Mutating a nanobody against an LLM class flavin-dependent oxidoreductase

The target is an LLM class flavin-dependent oxidoreductase from Gammaproteobacteria.

Target sequence: MFRIWLTLDMNLPLGAIGEHARRAEALGCDVVTLPDVAFDALLGAQAAIQATGRVAVATSGLVCFARSPMVTAVASWNLAAISAGRFRLGLSSLVPPMLVGRFSVPWQPAPRMREYIGSLRAIFASWQDDVPLCYEG

Starting nanobody, numbered sequentially along the chain: QVQLVQSGGGLVQAGGSLRLSCAASVRTFSFFVMGWYRQAPGKQRELVADINGSGRAKYADSGKGRFTISRDNAKNTVYLQMNRLKPEDTAVYYCHAEGFLILDGDAWGQGTQVTVSS

All structures and changes in binding described here come from computation, not from measurement.

1. Problem: The first mutant changes S to D at position 54 in the binder's CDR2, where serine only grazes target A84. What happens to binding? Solution: Predicted binding is much stronger, and this mutant becomes the running best. D54 rests against target A84, and binder V33 gains contact with target G85. The slightly larger side chain probably helps seat the binder on this target loop.

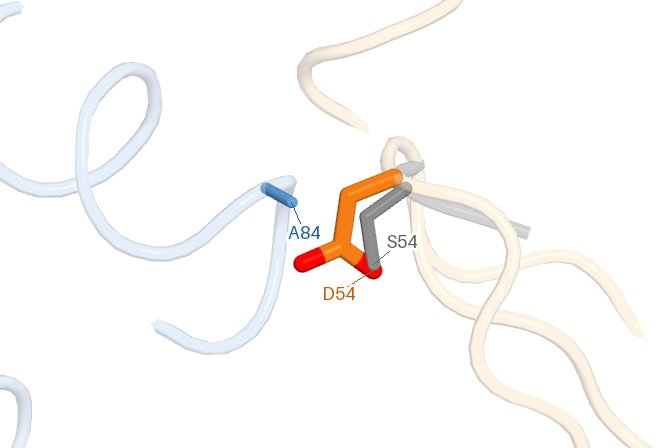
S to D at position 54 beside target A84, with the old side chain gray, the new one orange and the target blue. Dashes in these pictures mark polar contacts in a single prediction; the discussion ignores those that don't recur across predictions.

2. Problem: T to P at position 28 in CDR1 comes with E to Q at position 98 in CDR3. T28 touches target W77, while E98 forms salt bridges with target R3 and R88. How does the pair fare? Solution: It is predicted to boost binding, and both mutations are carried forward. P28 still meets W77. Q98 lies against R88 and hydrogen bonds to the backbone of target G85. Unlike a carboxylate, its amide can donate a hydrogen bond, and proline may stiffen CDR1, so either could contribute.

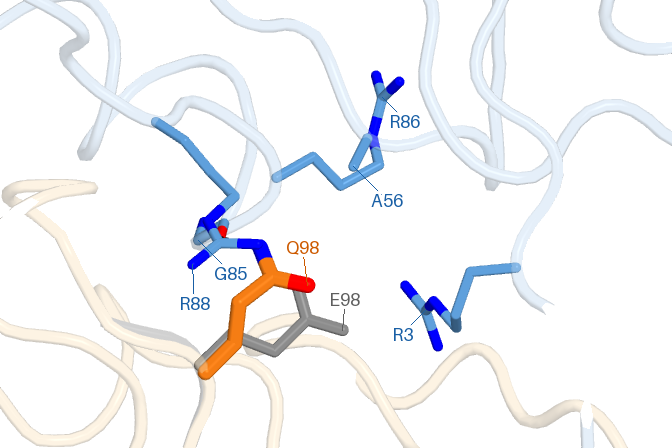
E to Q at position 98, with target R3, G85, R86 and R88.

3. Problem: Binder G53 shares a backbone hydrogen bond with target A84, which binder D54 also touches. What follows from G to V at position 53 plus D to I at position 54? Solution: Predicted binding is far weaker than for the running best. The binder shifts: V53's backbone bonds to target Q128, I54 meets target A80, A81 and A84, and binder P28 and F31 leave target W77. Two branched side chains may not fit this turn in its original placement.

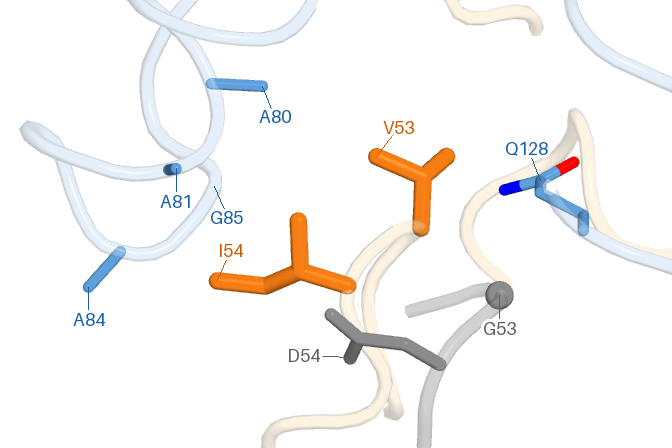
G to V at position 53 and D to I at position 54 near target A84 and Q128, with the old binder overlaid.

4. Problem: This mutant has P to Y at position 28 and F to Y at position 100. P28 touches target W77, and F100 in CDR3 nestles among target S76, A80, F87 and F124. What do the tyrosines do? Solution: They are predicted to diminish binding and are not kept. Both touch W77, but Y100 lacks the S76 and F87 contacts, and binder G99 loses its backbone bond to target R88. The added hydroxyl may suit this largely nonpolar pocket poorly, though Y28 could share responsibility.

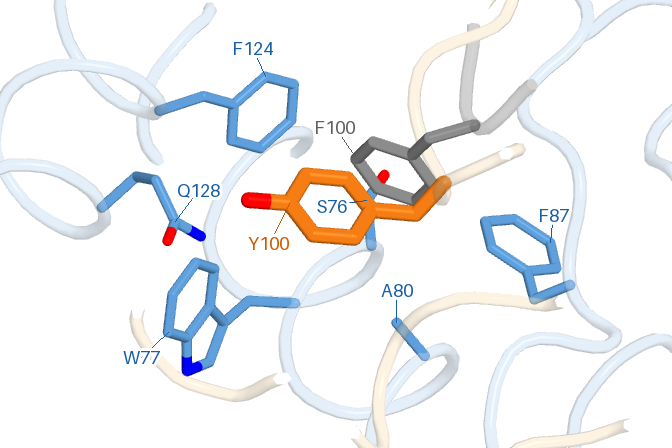
F to Y at position 100 among target S76, W77, A80, F87 and F124.

5. Problem: Binder R56 in CDR2 lies against the target's G53 and hydrogen bonds to its backbone. What is the effect of R to T at position 56? Solution: The mutation is predicted to be tolerated, with no clear gain, so the running best stands. T56 only brushes target G53 and R54, suggesting that the arginine's hydrogen bond adds little.

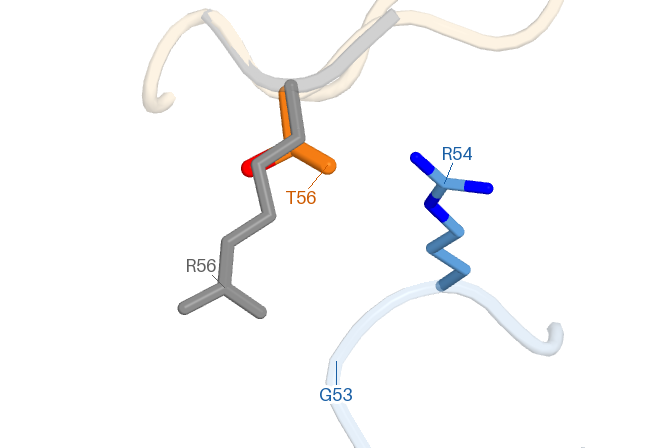
R to T at position 56 beside target G53 and R54.

6. Problem: F to L at position 100 is paired with D to P at position 104. F100 occupies the pocket by target F87 and F124 and bonds to target L89 through the backbone, while D104 forms a salt bridge with target R121. How does binding respond? Solution: The pair is predicted to be very damaging and is dropped. In a shifted pose, L100 meets target W77 and Q128 without the L89 bond, and P104 merely touches R121. Losing both an aromatic ring and a charge plausibly unseats CDR3.

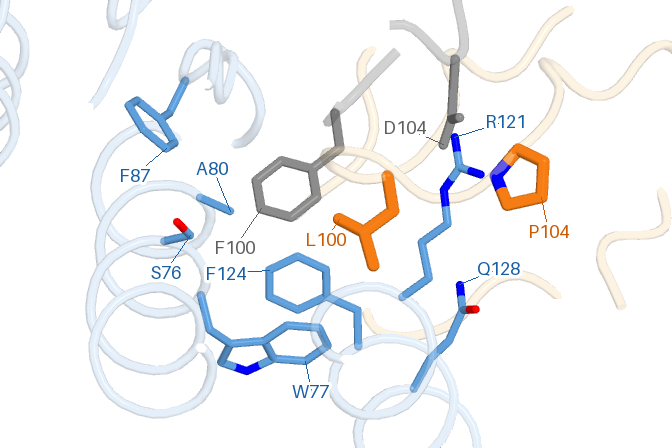
F to L at position 100 and D to P at position 104, with target W77, F87, R121 and F124.

7. Problem: Binder F31 covers target W77, A80 and A81, and the backbone of binder G99 bonds to target R88. What comes of F to P at position 31 with G to I at position 99? Solution: Predicted binding is far weaker, and neither is kept. The mutant cannot be placed reliably, so its contacts are unknown. Removing the ring from the target helix or crowding CDR3 could each be responsible.

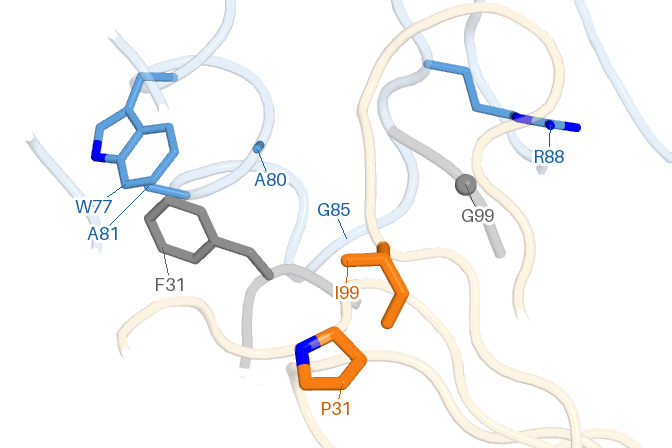
F to P at position 31 and G to I at position 99, laid onto the earlier pose beside target W77, A80, A81 and R88.

8. Problem: Consider G to A at position 53 with D to G at position 54. Both old residues contact target A84, the glycine through its backbone. How do these small replacements fare? Solution: They are predicted to diminish binding sharply and are discarded. The binder moves, neither new residue holds a steady contact, and binder F31 leaves target A80 and A81. The shape of this turn appears to matter for positioning CDR1 as well.

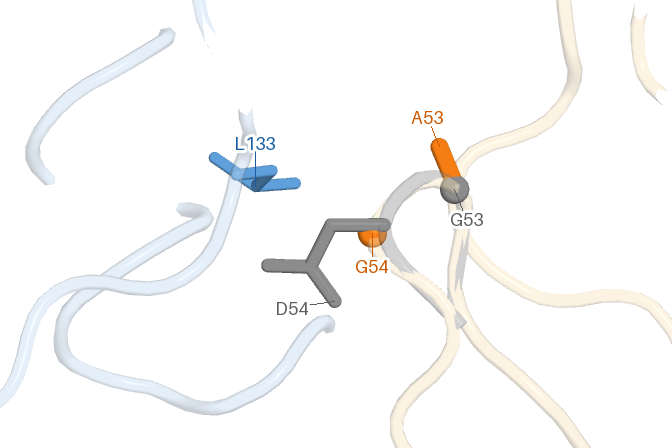
G to A at position 53 and D to G at position 54, with target L133 and the old binder overlaid.

9. Problem: P to G at position 28 accompanies D to P at position 104. P28 leans on target W77, and D104 pairs with target R121. What is the result? Solution: Predicted binding is much weaker, leaving the running best unchanged. No reliable pose emerges to explain why. Glycine may loosen CDR1, while proline cannot form the salt bridge and may distort CDR3.

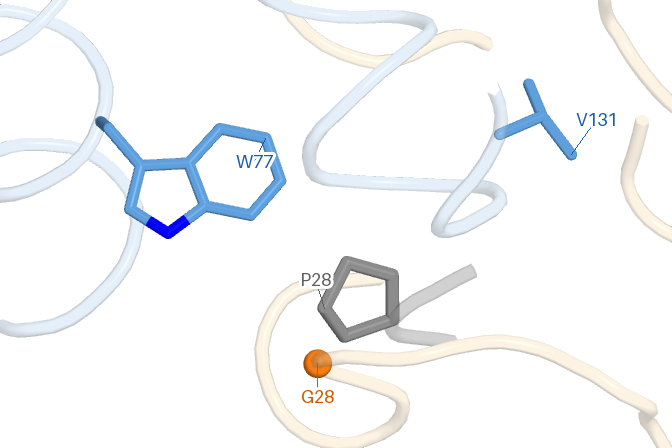
P to G at position 28, with target W77 and V131.

10. Problem: This mutant combines K to W at position 58 with I to L at position 102. In the running best, K58 has no steady target contact, while I102 lies along target R88, L89 and G90, bonding to the L89 backbone. What happens? Solution: The pair is predicted to be advantageous and joins the running best. W58 covers target G53 and R54. L102 keeps the isoleucine's contacts and also reaches target W5 and A58. The broad indole and leucine's more distant branch may each bury more surface.

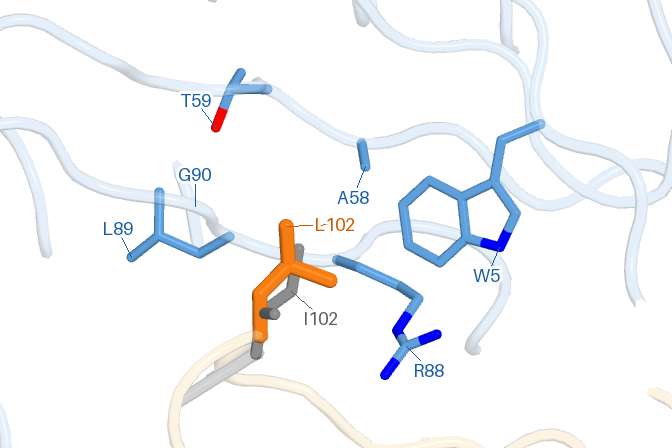
I to L at position 102 among target W5, A58, R88, L89 and G90.

11. Problem: Binder P28 touches target W77, and binder D106 forms salt bridges with target R3 and R88. What do P to N at position 28 and D to F at position 106 do? Solution: Together they are predicted to be highly damaging, and both are set aside. N28 hardly reaches W77, and F106 finds no steady partner. The likely costs are lost charge pairing with the two arginines and poorer packing on the tryptophan.

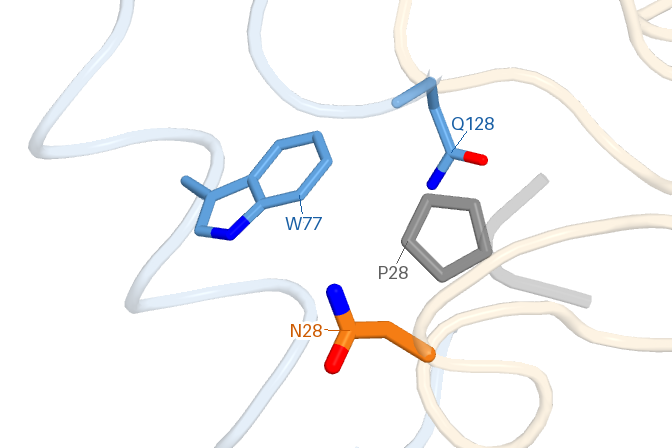
P to N at position 28, with target W77 and Q128.

12. Problem: D to P at position 50 comes with D to N at position 54. Binder D50 forms a salt bridge with target R54, and binder D54 touches target A84. What does removing both charges do? Solution: Predicted binding is about the same, so the running best stays. P50 has no steady contact, while N54 still meets A84. The salt bridge seems dispensable, and size may matter more than charge at binder position 54.

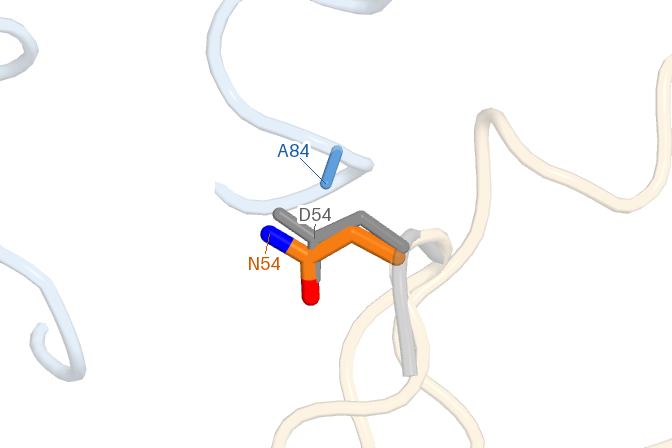
D to N at position 54 beside target A84.

13. Problem: Binder G53 bonds to the backbone of target A84, and binder Q98 to the backbones of target G85 and R86. How does G to A at position 53 with Q to L at position 98 fare? Solution: The pair is predicted to diminish binding greatly and is not retained. A53 keeps the A84 bond, whereas L98 touches target R86 and R88 without hydrogen bonding. Losing the amide is a plausible cause, although alanine could also strain the CDR2 turn.

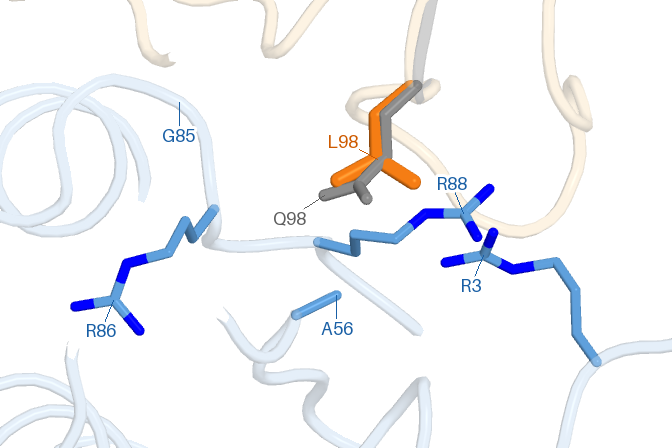
Q to L at position 98, with target R3, G85, R86 and R88.

14. Problem: G to D at position 99 is combined with L to Y at position 101. G99's backbone bonds to target R88, and L101 rests on target L89. What is the outcome? Solution: Predicted binding is far weaker, and the mutant is dropped. Its placement is too uncertain to assign contacts. Larger, more polar residues may keep CDR3 from lying close to the target strand.

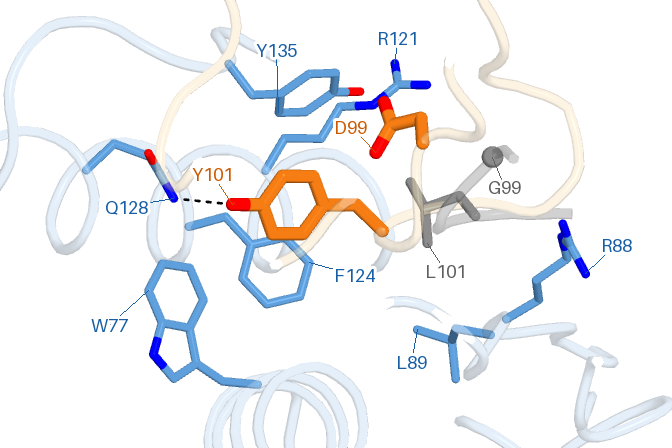
G to D at position 99 and L to Y at position 101, with target R88, L89 and F124.

15. Problem: Binder G105 in CDR3 only skims target R88. What follows from G to K at position 105? Solution: The mutation is predicted to be damaging, so glycine stays. K105 makes no steady contact, and binder Q98 loses its bonds to target G85 and R86. Lysine may alter the loop's shape or bring unwelcome positive charge near R88.

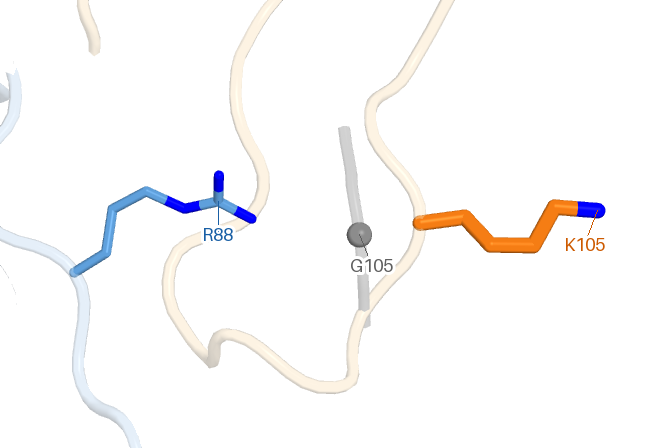
G to K at position 105 beside target R88.

16. Problem: D to K at position 50 reverses the charge of a CDR2 residue that pairs with target R54. How does binding respond? Solution: The reversal is predicted to be tolerated, with binding essentially level, and the running best keeps aspartate. K50 scarcely touches R54, again suggesting that this salt bridge contributes little.

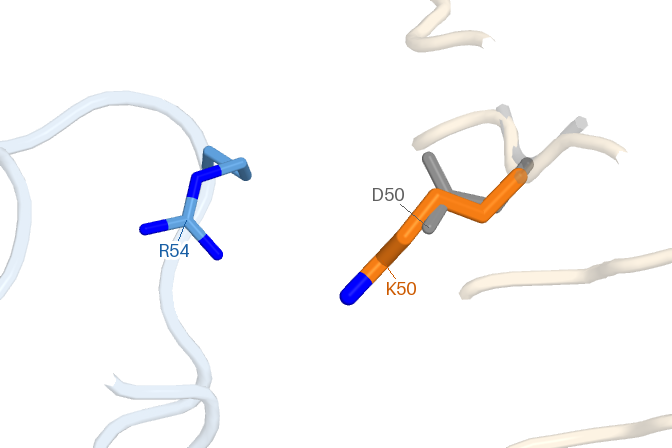
D to K at position 50 beside target R54.

17. Problem: Binder F31 lies across target W77, A80 and A81. What does F to V at position 31 do? Solution: Predicted binding is much weaker, so phenylalanine remains. V31 touches target A84 and G85 instead, binder P28 leaves W77, and binder Q98 trades its bonds to the target backbone for one to target R3. Valine is hydrophobic but apparently too short to replace the ring on this helix.

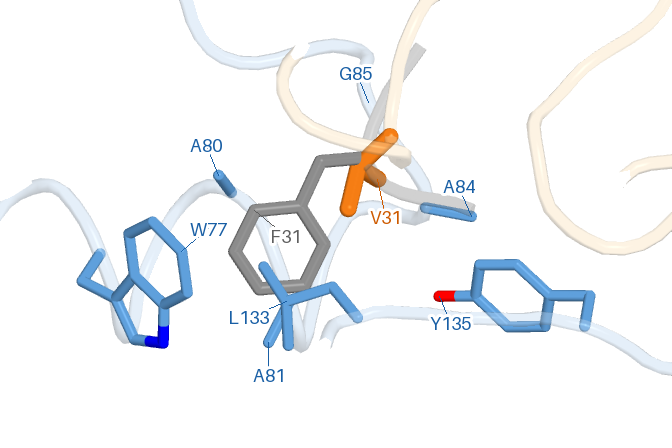
F to V at position 31, with target W77, A80, A81, A84 and G85.

The overall best is mutant 10, with far stronger predicted binding than the start and a confidently modelled interface. It carries T to P at position 28, S to D at position 54, K to W at position 58, E to Q at position 98 and I to L at position 102.

Final sequence: QVQLVQSGGGLVQAGGSLRLSCAASVRPFSFFVMGWYRQAPGKQRELVADINGDGRAWYADSGKGRFTISRDNAKNTVYLQMNRLKPEDTAVYYCHAQGFLLLDGDAWGQGTQVTVSS

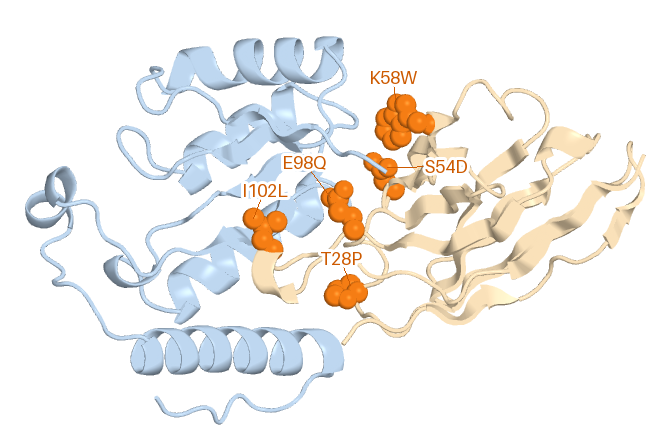
The final complex, with the target pale blue, the binder pale orange and side chains that differ from the start as orange spheres.

Against this target, the predictions favor a CDR3 that runs along the strand around target L89, held by backbone hydrogen bonds from binder F100 and L102, whose side chains cover nonpolar surfaces. Around them, the preferred binder has an amide at 98 for the target backbone, glycines at 99 and 105, and acids at 104 and 106 facing target R121, R3 and R88. In CDR1, it sets an aromatic ring at 31 and proline at 28 against target W77. In CDR2, it has glycine at 53, aspartate or possibly asparagine at 54, and tryptophan at 58, while positions 50 and 56 look permissive.

The clearest things to avoid, by prediction, are shrinking binder F31 and placing lysine at 105. Evidence from paired mutations, which is harder to assign, also argues against enlarging binder G53 or G99, replacing F100, making position 98 nonpolar, or removing the acids at 104 and 106.